# Mutating a nanobody against a YecA family protein

The target is a YecA family protein.

Target sequence: MSFAEKLSRLQAFLDADDLHEEALDYVATHGYLTALSICPEQVPEREWIDALFAEPPHYRSDEERQEIETSLEQLKAHITRVLASDEDLELPCDLDLGDEPDDSDLRGWCIGFMEGVFLREEVWFEQAEEEVSELLLPIMVGSGLFDEQPEFDEIARDRHLVDDMVAQIPDLLTNLFLLCQAPEEKPALLKPRTH

Starting nanobody, numbered sequentially along the chain: DVQLVESGGGLVQPGGSLRLSCAASGFSISGYAMGWFRQAPGKEREFIGAISQSGVLTFYAVSEWGRFTISRDNSKNTLYLQMNSLRPEDTAVYYCAAQRLFKGIGEKKYVYWGQGTLVTVSS

Structure prediction before any mutation:
């Protein structure tokens, strides 16, 4: 079975209407796995799979469970490979919030990403370099989760600004990955050098 | 049995302070984002604020900025709401609630709810 066929089956499973209401659909799962791929701390597979579904799905068989969980890990590995390459990650959604932002796939993607962040809040908001917080801002704006905070409320009222910020998401994901996954001796691309 | 129990409500004078507690049993709050809501007589239940599972992030309704502080003590399995500068408009039944991961402020995102504690602000 090709990788594309595996992803098609995974998407059909995640987007089915018989999962727990809090479970992530495919687009949100892609955002979630992207955050896990970037995170400097490795989240154990059992933990992030359990959080993804909220409650265990009603699998038809153990073979189906193994197929779905293997496909999730393979998608995460694919995202990691692309982020480590010279390619920009292609998101499974349009890079705009549309006329109904709360219904947009991009918002769902951003919410999924932030759920991955929330699994390791201290890593992202306390331990990471200040630049990481700056690069998160467009995803936080896209998620709408923070819109009741004063700074975010002001941004959310300016739809032109919001549209510009979310359009930058693919470019900033590579920068987030480099900053968060850099080796102990960081490459020149990640850190300024004298000269 | 999963249970959330609010306490610390009561009668307080305008300008006074109260600290509400929400004790959880049957589950650990350390894996949950927690929230506070209130419902005044004849009104819809409204969001007050929320706190992420580790306590690193807090969220407050715009109307409550500066007066209320949410905190948690995961080792005691307890959520807190410190309310200062209370007004008669703060009279309501106060509820704590839990959601698995923070997915927003909407009450439908919360899976466990307490029974509420009454706060009355009156001279």
């Amino acid at each position: 079975m090709s990788f594309a066929e595996k992803l098609s089956r995974l998407q059909a499973f995640l987007d089915a209407d018989d999962l727990h209401e809090e479970a992530l659909d495919y687009v949100a799962t892609h955002g979630y796995l992207t955050a896990l791929s970037i995170c400097p701390e490795q989240v154990p597979e059992r933990e992030w799979i359990d959080a993804l579904f909220a409650e265990p799905p009603h699998y038809r068989s153990d073979e189906e469970r193994q197929e779905i969980e293997t496909s999730l890990e393979q998608l995460k590995a694919h995202i990691t490979r692309v982020l480590a390459s010279d390619e920009d990650l292609e998101l499974p959604c349009d890079l705009d919030l549309g006329d109904e932002p709360d219904d947009s796939d991009l918002r769902g993607w951003c919410i999924g990403f932030m759920e991955g962040v929330f699994l390791r809040e201290e890593v992202w908001f306390e331990q990471a370099e200040e630049e990481v917080s700056e690069l998160l801002l467009p995803i936080m704006v896209g998620s709408g989760l923070f819109d009741e905070q004063p700074e975010f409320d002001e941004i959310a009222r300016d739809r032109h600004l919001v549209d510009d910020m979310v359009a930058q998401i693919p470019d900033l994901l590579t920068n987030l990955f480099l900053l968060c996954q850099a080796p102990e001796e960081k490459p020149a691309l990640l850190k300024p050098r004298t000269h | 049995d999963v249970q959330l129990v609010e306490s610390g409500g009561g009668l307080v004078q305008p300008g006074g302070s109260l600290r509400l507690s929400c004790a959880a049993s049957g589950f650990s709050i350390s894996g949950y984002a927690m929230g506070w809501f209130r419902q005044a007589p004849g009104k819809e239940r409204e969001f007050i604020g929320a706190i992420s599972q580790s306590g690193v992030l807090t969220f407050y309704a715009v109307s409550e900025w500066g007066r209320f502080t949410i905190s948690r003590d995961n080792s005691k399995n307890t959520l807190y709401l410190q309310m200062n500068s209370l007004r008669p408009e703060d009279t309501a039944v106060y509820y704590c609630a839990a959601q698995r991961l923070f997915k927003g402020i909407g009450e439908k995102k919360y899976v466990y709810w307490g029974q509420g504690t009454l706060v009355t602000v009156s001279s």

Every structure and outcome here is a computed prediction, and no binding has been measured.

## Step 1: Isoleucine 105 to leucine

With isoleucine 105 mutated to leucine, predicted binding is diminished relative to the starting design. Ile105, in the binder's CDR3 loop, rests against target Glu148. Leucine is the same size and differs only in its branching, yet the variant cannot be placed reliably on the target, so no new contacts are available to explain the loss. The starting design remains the current lead.

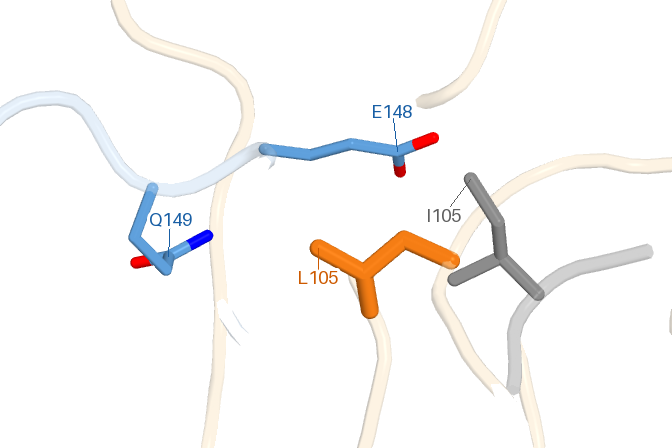
Isoleucine 105 to leucine, with the old side chain in gray, the new one in orange, and target Glu148 and Gln149 in blue. The close-ups each come from a single predicted structure, whose polar contacts are dashed; only those that persist from model to model count as bonds in the text.

## Step 2: Serine 54 to alanine

The serine 54 to alanine variant is predicted to perform better against the target than the current lead. In CDR2, Ser54 hydrogen-bonds to target Glu121 through both its backbone and its hydroxyl. Alanine keeps the backbone bond and lays its methyl group against the glutamate, while the backbone of binder Val56 gains a bond to the same residue. The hydroxyl appears dispensable when the loop's main chain can hold this carboxylate. Ala54 is carried forward.

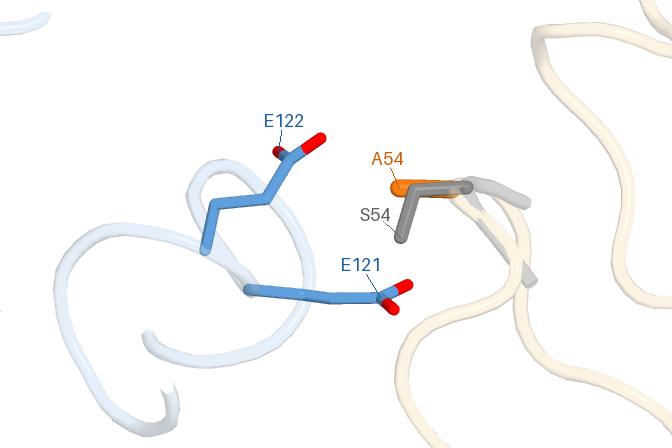
Serine 54 to alanine, beside target Glu121 and Glu122.

## Step 3: Isoleucine 105 to glutamate

When isoleucine 105 to glutamate is modeled, the complex is stabilized. Like isoleucine, Glu105 lies against target Glu148, and it adds a hydrogen bond to target Gln149. It also brings negative charges together, which is normally unfavorable. A polar side chain may suit this polar target loop well enough to offset the repulsion. Glu105 joins Ala54 in the current lead.

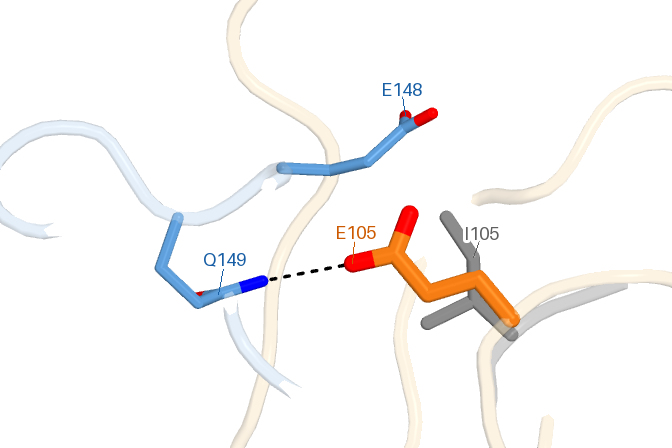
Isoleucine 105 to glutamate, beside target Glu148 and Gln149.

## Step 4: Glutamine 53 to leucine

Compared with the current lead, the glutamine 53 to leucine variant ranks lower for predicted binding. This CDR2 position trades its backbone hydrogen bond to target Glu121 for nonpolar contact with target Phe118. The nanobody shifts, and binder Leu101 reaches that ring while binder Leu57 and Phe102 leave it. The new packing probably does not repay the lost bond and the rearrangement, and Gln53 stays.

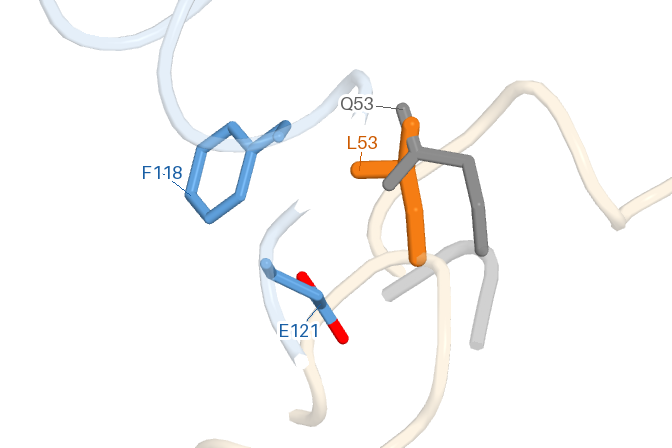
Glutamine 53 to leucine, with target Phe118 and Glu121.

## Step 5: Leucine 101 to arginine

For leucine 101 to arginine, predicted binding is sharply up. Leu101, in CDR3, only leans on target Glu115. Arginine keeps that contact, forms a salt bridge with the same glutamate, lies against target Leu24, and hydrogen-bonds to the target backbone at Glu22, Ala51 and Leu52. Its long chain and positive guanidinium group seem well matched to a site lined by a carboxylate and backbone carbonyls. Arg101 enters the current lead.

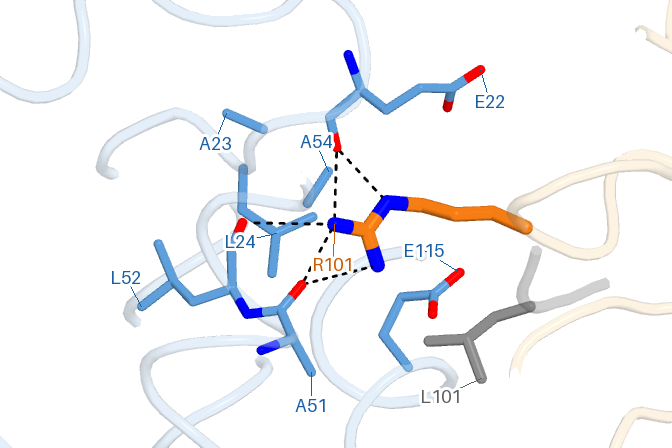
Leucine 101 to arginine, among target Glu22, Leu24, Ala51, Leu52 and Glu115.

## Step 6: Serine 52 to tyrosine

Mutating serine 52 to tyrosine greatly diminishes predicted binding. The small hydroxyl of Ser52, in CDR2, hydrogen-bonds to target Glu121. Tyrosine loses this bond and instead presses against target Phe118, Glu121 and Phe146. Binder Leu57 gains a backbone bond to the glutamate, but binder Gln53 and Val56 lose contact with target Phe118 and Phe125, respectively. The ring likely crowds a position suited to a short hydrogen-bond donor, and Ser52 is retained.

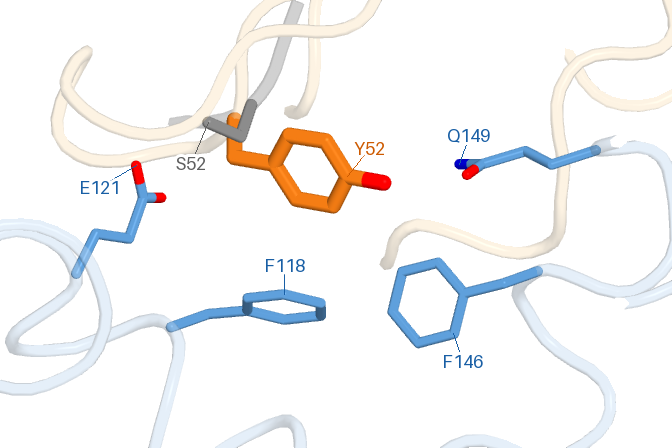
Serine 52 to tyrosine, with target Phe118, Glu121, Phe146 and Gln149.

## Step 7: Glycine 106 to asparagine

The glycine 106 to asparagine variant is expected to perform about on par with the current lead. Gly106, in CDR3, only grazes target Glu148, and asparagine finds no lasting partner, as befits a position at the edge of the interface. Binder Glu105 loses its hydrogen bond to target Gln149 without evident cost, suggesting that this bond alone does not account for the gain in step 3. The mutation is not adopted.

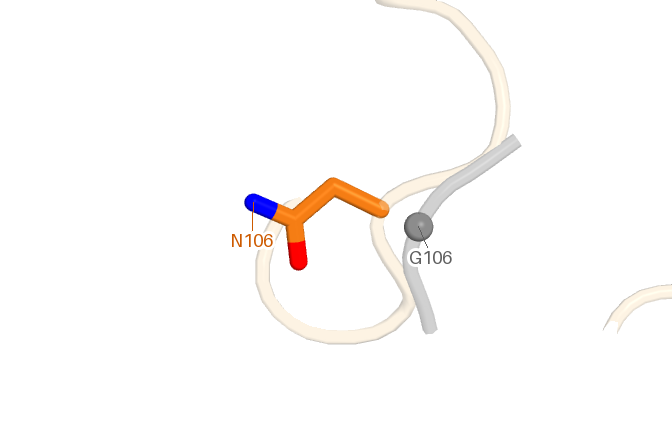
Glycine 106 to asparagine, with no target residue near enough to be drawn.

## Step 8: Serine 52 to lysine

When serine 52 to lysine is modeled, the complex is strongly destabilized. Lysine might in principle replace serine's hydrogen bond to target Glu121 with a salt bridge, but no dependable arrangement of the two proteins emerges. The side chain may simply be too long for a partner already within serine's reach. The current lead is unchanged.

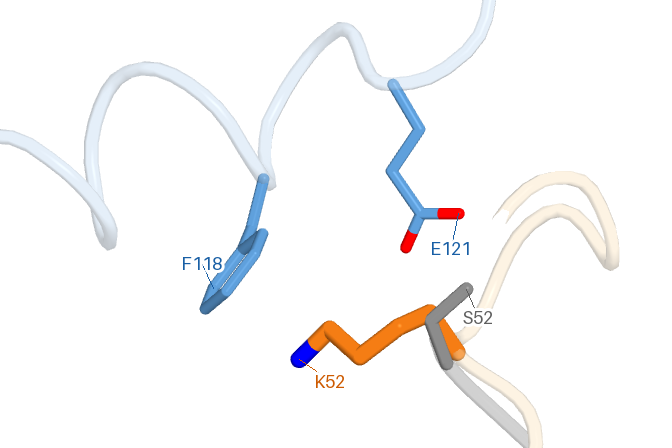
Serine 52 to lysine, near target Phe118 and Glu121.

## Step 9: Serine 52 to arginine

Set against the current lead, the serine 52 to arginine variant ranks far lower for predicted binding. Its placement on the target is also uncertain, so no substitute for serine's bond to target Glu121 can be identified. Tyrosine, lysine and arginine differ in chemistry but are all much larger than serine, which points to size as the shared problem. Ser52 stays.

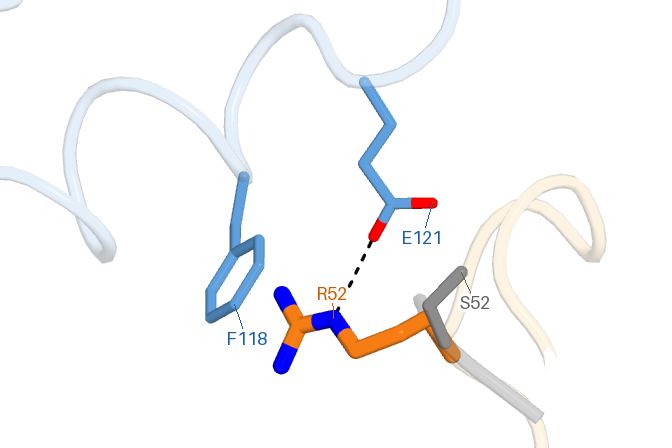
Serine 52 to arginine, near target Phe118 and Glu121.

## Step 10: Glutamate 105 to tyrosine

For glutamate 105 to tyrosine, computed binding is down. Tyrosine removes the charge repulsion, still touches target Glu148, still hydrogen-bonds to target Gln149, and adds a bond to the backbone of target Leu145. However, the backbone bond from binder position 105 to target Glu148, present since step 5, disappears. That loss may outweigh the gains, although the contacts give no clear explanation. Glu105 is kept.

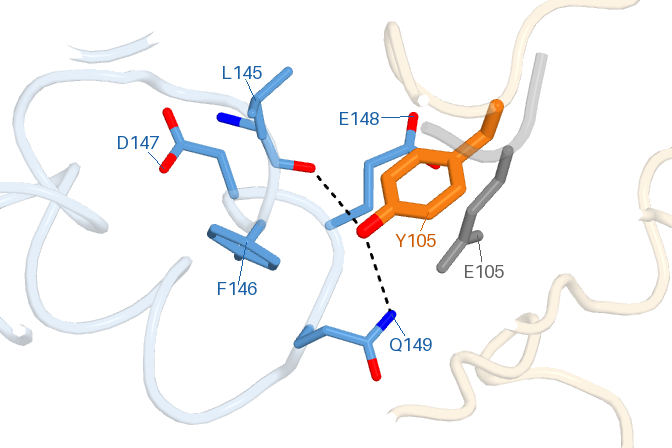
Glutamate 105 to tyrosine, along the target segment from Leu145 to Gln149.

## Step 11: Glutamate 105 to histidine

With glutamate 105 mutated to histidine, predicted binding is diminished. Histidine rests against target Glu148 and hydrogen-bonds to it through its side chain, but gives up the backbone bond to that residue and the bond to target Gln149. As with tyrosine, relieving the repulsion is not enough, perhaps because a ring seats the CDR3 backbone less well. The current lead keeps Glu105.

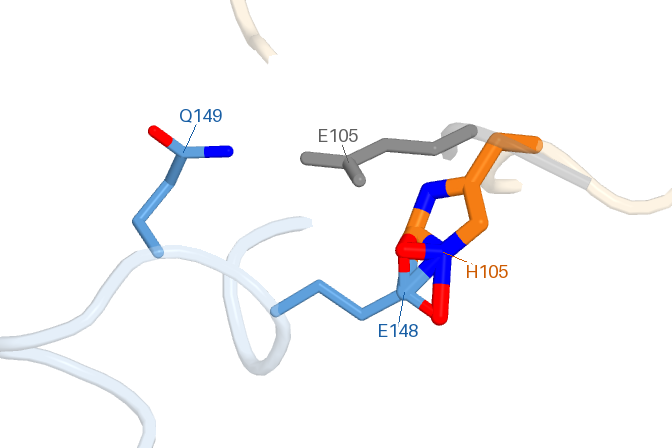
Glutamate 105 to histidine, beside target Glu148 and Gln149.

## Step 12: Arginine 100 to asparagine

The arginine 100 to asparagine variant is predicted to perform far worse than the current lead. Arg100, in CDR3, lies along target Glu22 and forms a salt bridge with target Glu55. The shorter, neutral asparagine loses the bridge and only brushes target Glu22. The nanobody also moves, taking binder Phe102 off target Phe118 and Leu145. The salt bridge may therefore help position the rest of the loop, and Arg100 is retained.

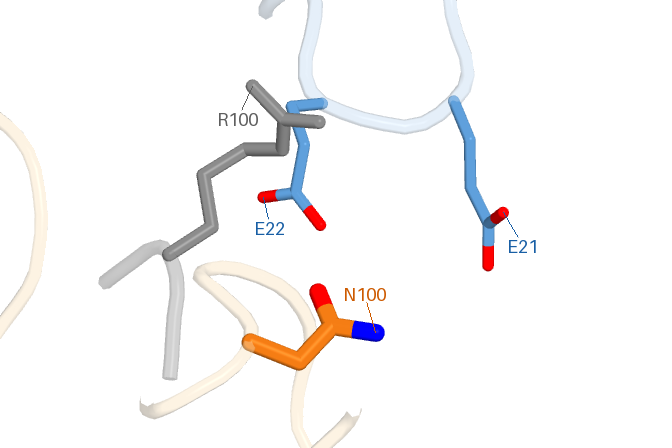
Arginine 100 to asparagine near target Glu21 and Glu22, with the old binder superimposed on the new pose.

## Step 13: Alanine 54 to valine

Modeling alanine 54 to valine gives a less stable complex. Valine preserves alanine's backbone bond and packing with target Glu121 and extends to target Glu122, but neighboring binder Gln53 comes away from target Phe118. The branched side chain may nudge the closely fitted CDR2 loop out of place while gaining little from an acidic surface. Ala54 stays.

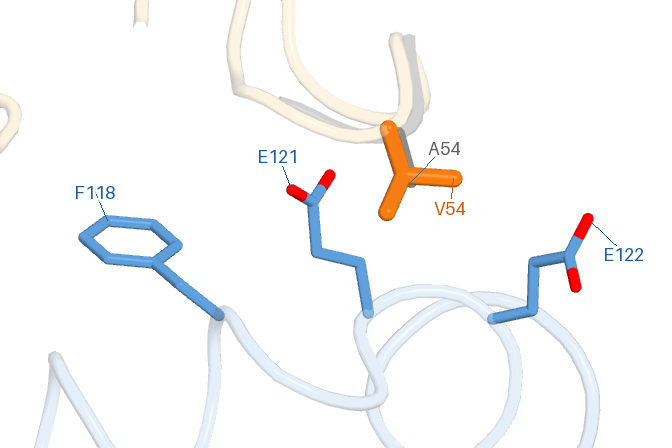
Alanine 54 to valine, with target Phe118, Glu121 and Glu122.

## Step 14: Phenylalanine 59 to serine

Relative to the current lead, the phenylalanine 59 to serine variant ranks far lower for computed binding. The ring of Phe59, in CDR2, sits against target Phe146 and Gln149, whereas serine makes only glancing contact with target Glu148 and Gln149. Binder Leu57 picks up contacts with target Phe118 and Phe146, but binder Gln53, Val56 and Phe102 each lose some packing. The ring seems both to cover nonpolar surface and to support the surrounding interface. Phe59 is kept.

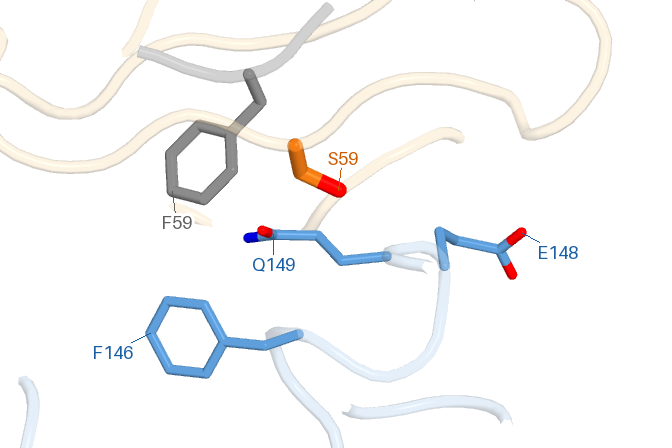
Phenylalanine 59 to serine, with target Phe146, Glu148 and Gln149.

## Step 15: Arginine 101 to glutamine

For arginine 101 to glutamine, expected binding is down. Glutamine still touches target Glu115, but loses the salt bridge, the contact with target Leu24 and the bonds to the target backbone. Binder Arg100 and Lys103 form new salt bridges with target Glu22 and Glu115, respectively, without making up the difference. Polarity alone apparently cannot replace arginine's reach and charge, and the mutation is set aside.

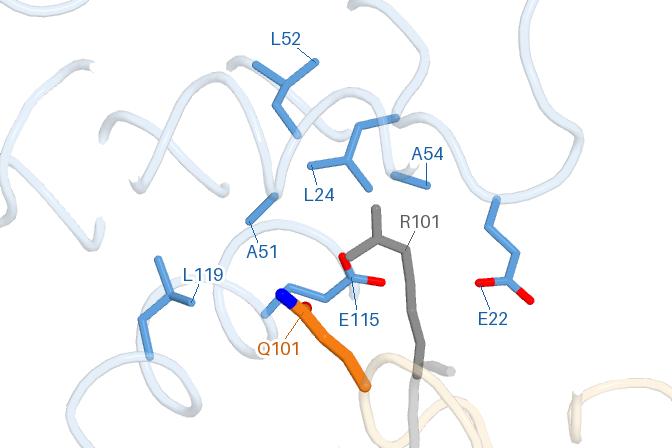
Arginine 101 to glutamine, among target Glu22, Leu24, Ala51, Leu52 and Glu115.

## Step 16: Arginine 101 to glycine

Mutating arginine 101 to glycine diminishes predicted binding. Glycine keeps none of arginine's contacts and has no consistent partner on the target. Binder Arg100 gains a salt bridge to target Glu22 as binder Lys103 loses its own. Together with leucine and glutamine, this result suggests that the site rewards arginine's combination of charge pairing and hydrogen bonds to the target backbone. Arg101 remains.

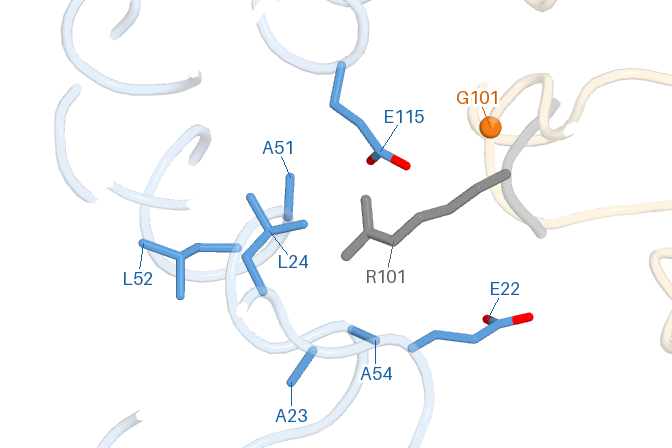
Arginine 101 to glycine, among target Glu22, Leu24, Ala51, Leu52 and Glu115.

## The final design

The best design of the series is the lead from step 5, which combines serine 54 to alanine, isoleucine 105 to glutamate and leucine 101 to arginine. It is predicted to bind far better than the starting nanobody, and its interface is modeled with confidence.

Final sequence: DVQLVESGGGLVQPGGSLRLSCAASGFSISGYAMGWFRQAPGKEREFIGAISQAGVLTFYAVSEWGRFTISRDNSKNTLYLQMNSLRPEDTAVYYCAAQRRFKGEGEKKYVYWGQGTLVTVSS

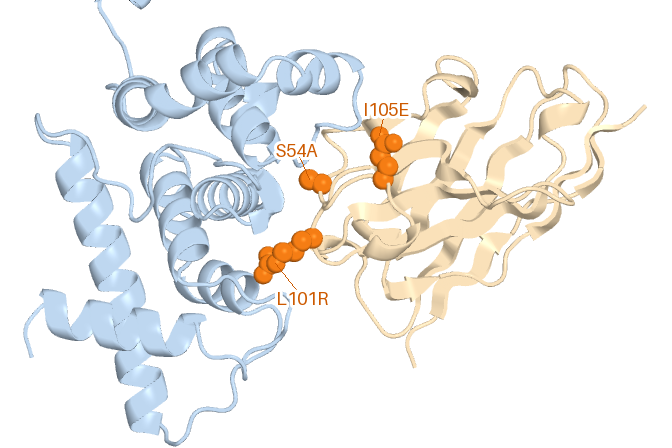
The final complex, with the target in pale blue, the binder in pale orange, and side chains that differ from the start as orange spheres.

## What this target wants from a binder

In CDR3, the predictions favor long, positive side chains facing the target's acidic residues. Binder Arg100 pairs with target Glu55, binder Lys103 with target Glu22, and binder Arg101 with target Glu115 and nearby backbone carbonyls. At binder position 105, glutamate is the best residue tried, despite the like charge of target Glu148.

In CDR2, they favor small residues, Ser52 and Ala54, that let the loop hydrogen-bond closely to target Glu121. The binder's aromatic Phe59 and, from CDR3, Phe102 together cover the nonpolar surface of target Phe118, Leu145 and Phe146, although Phe102 itself is never varied.

The predictions argue against large side chains at binder position 52, even of complementary charge, and against leucine at 53, valine at 54, and leucine, tyrosine or histidine at 105. They likewise disfavor giving up the ring at 59 or replacing the arginine at 100 or 101 with a shorter, neutral residue.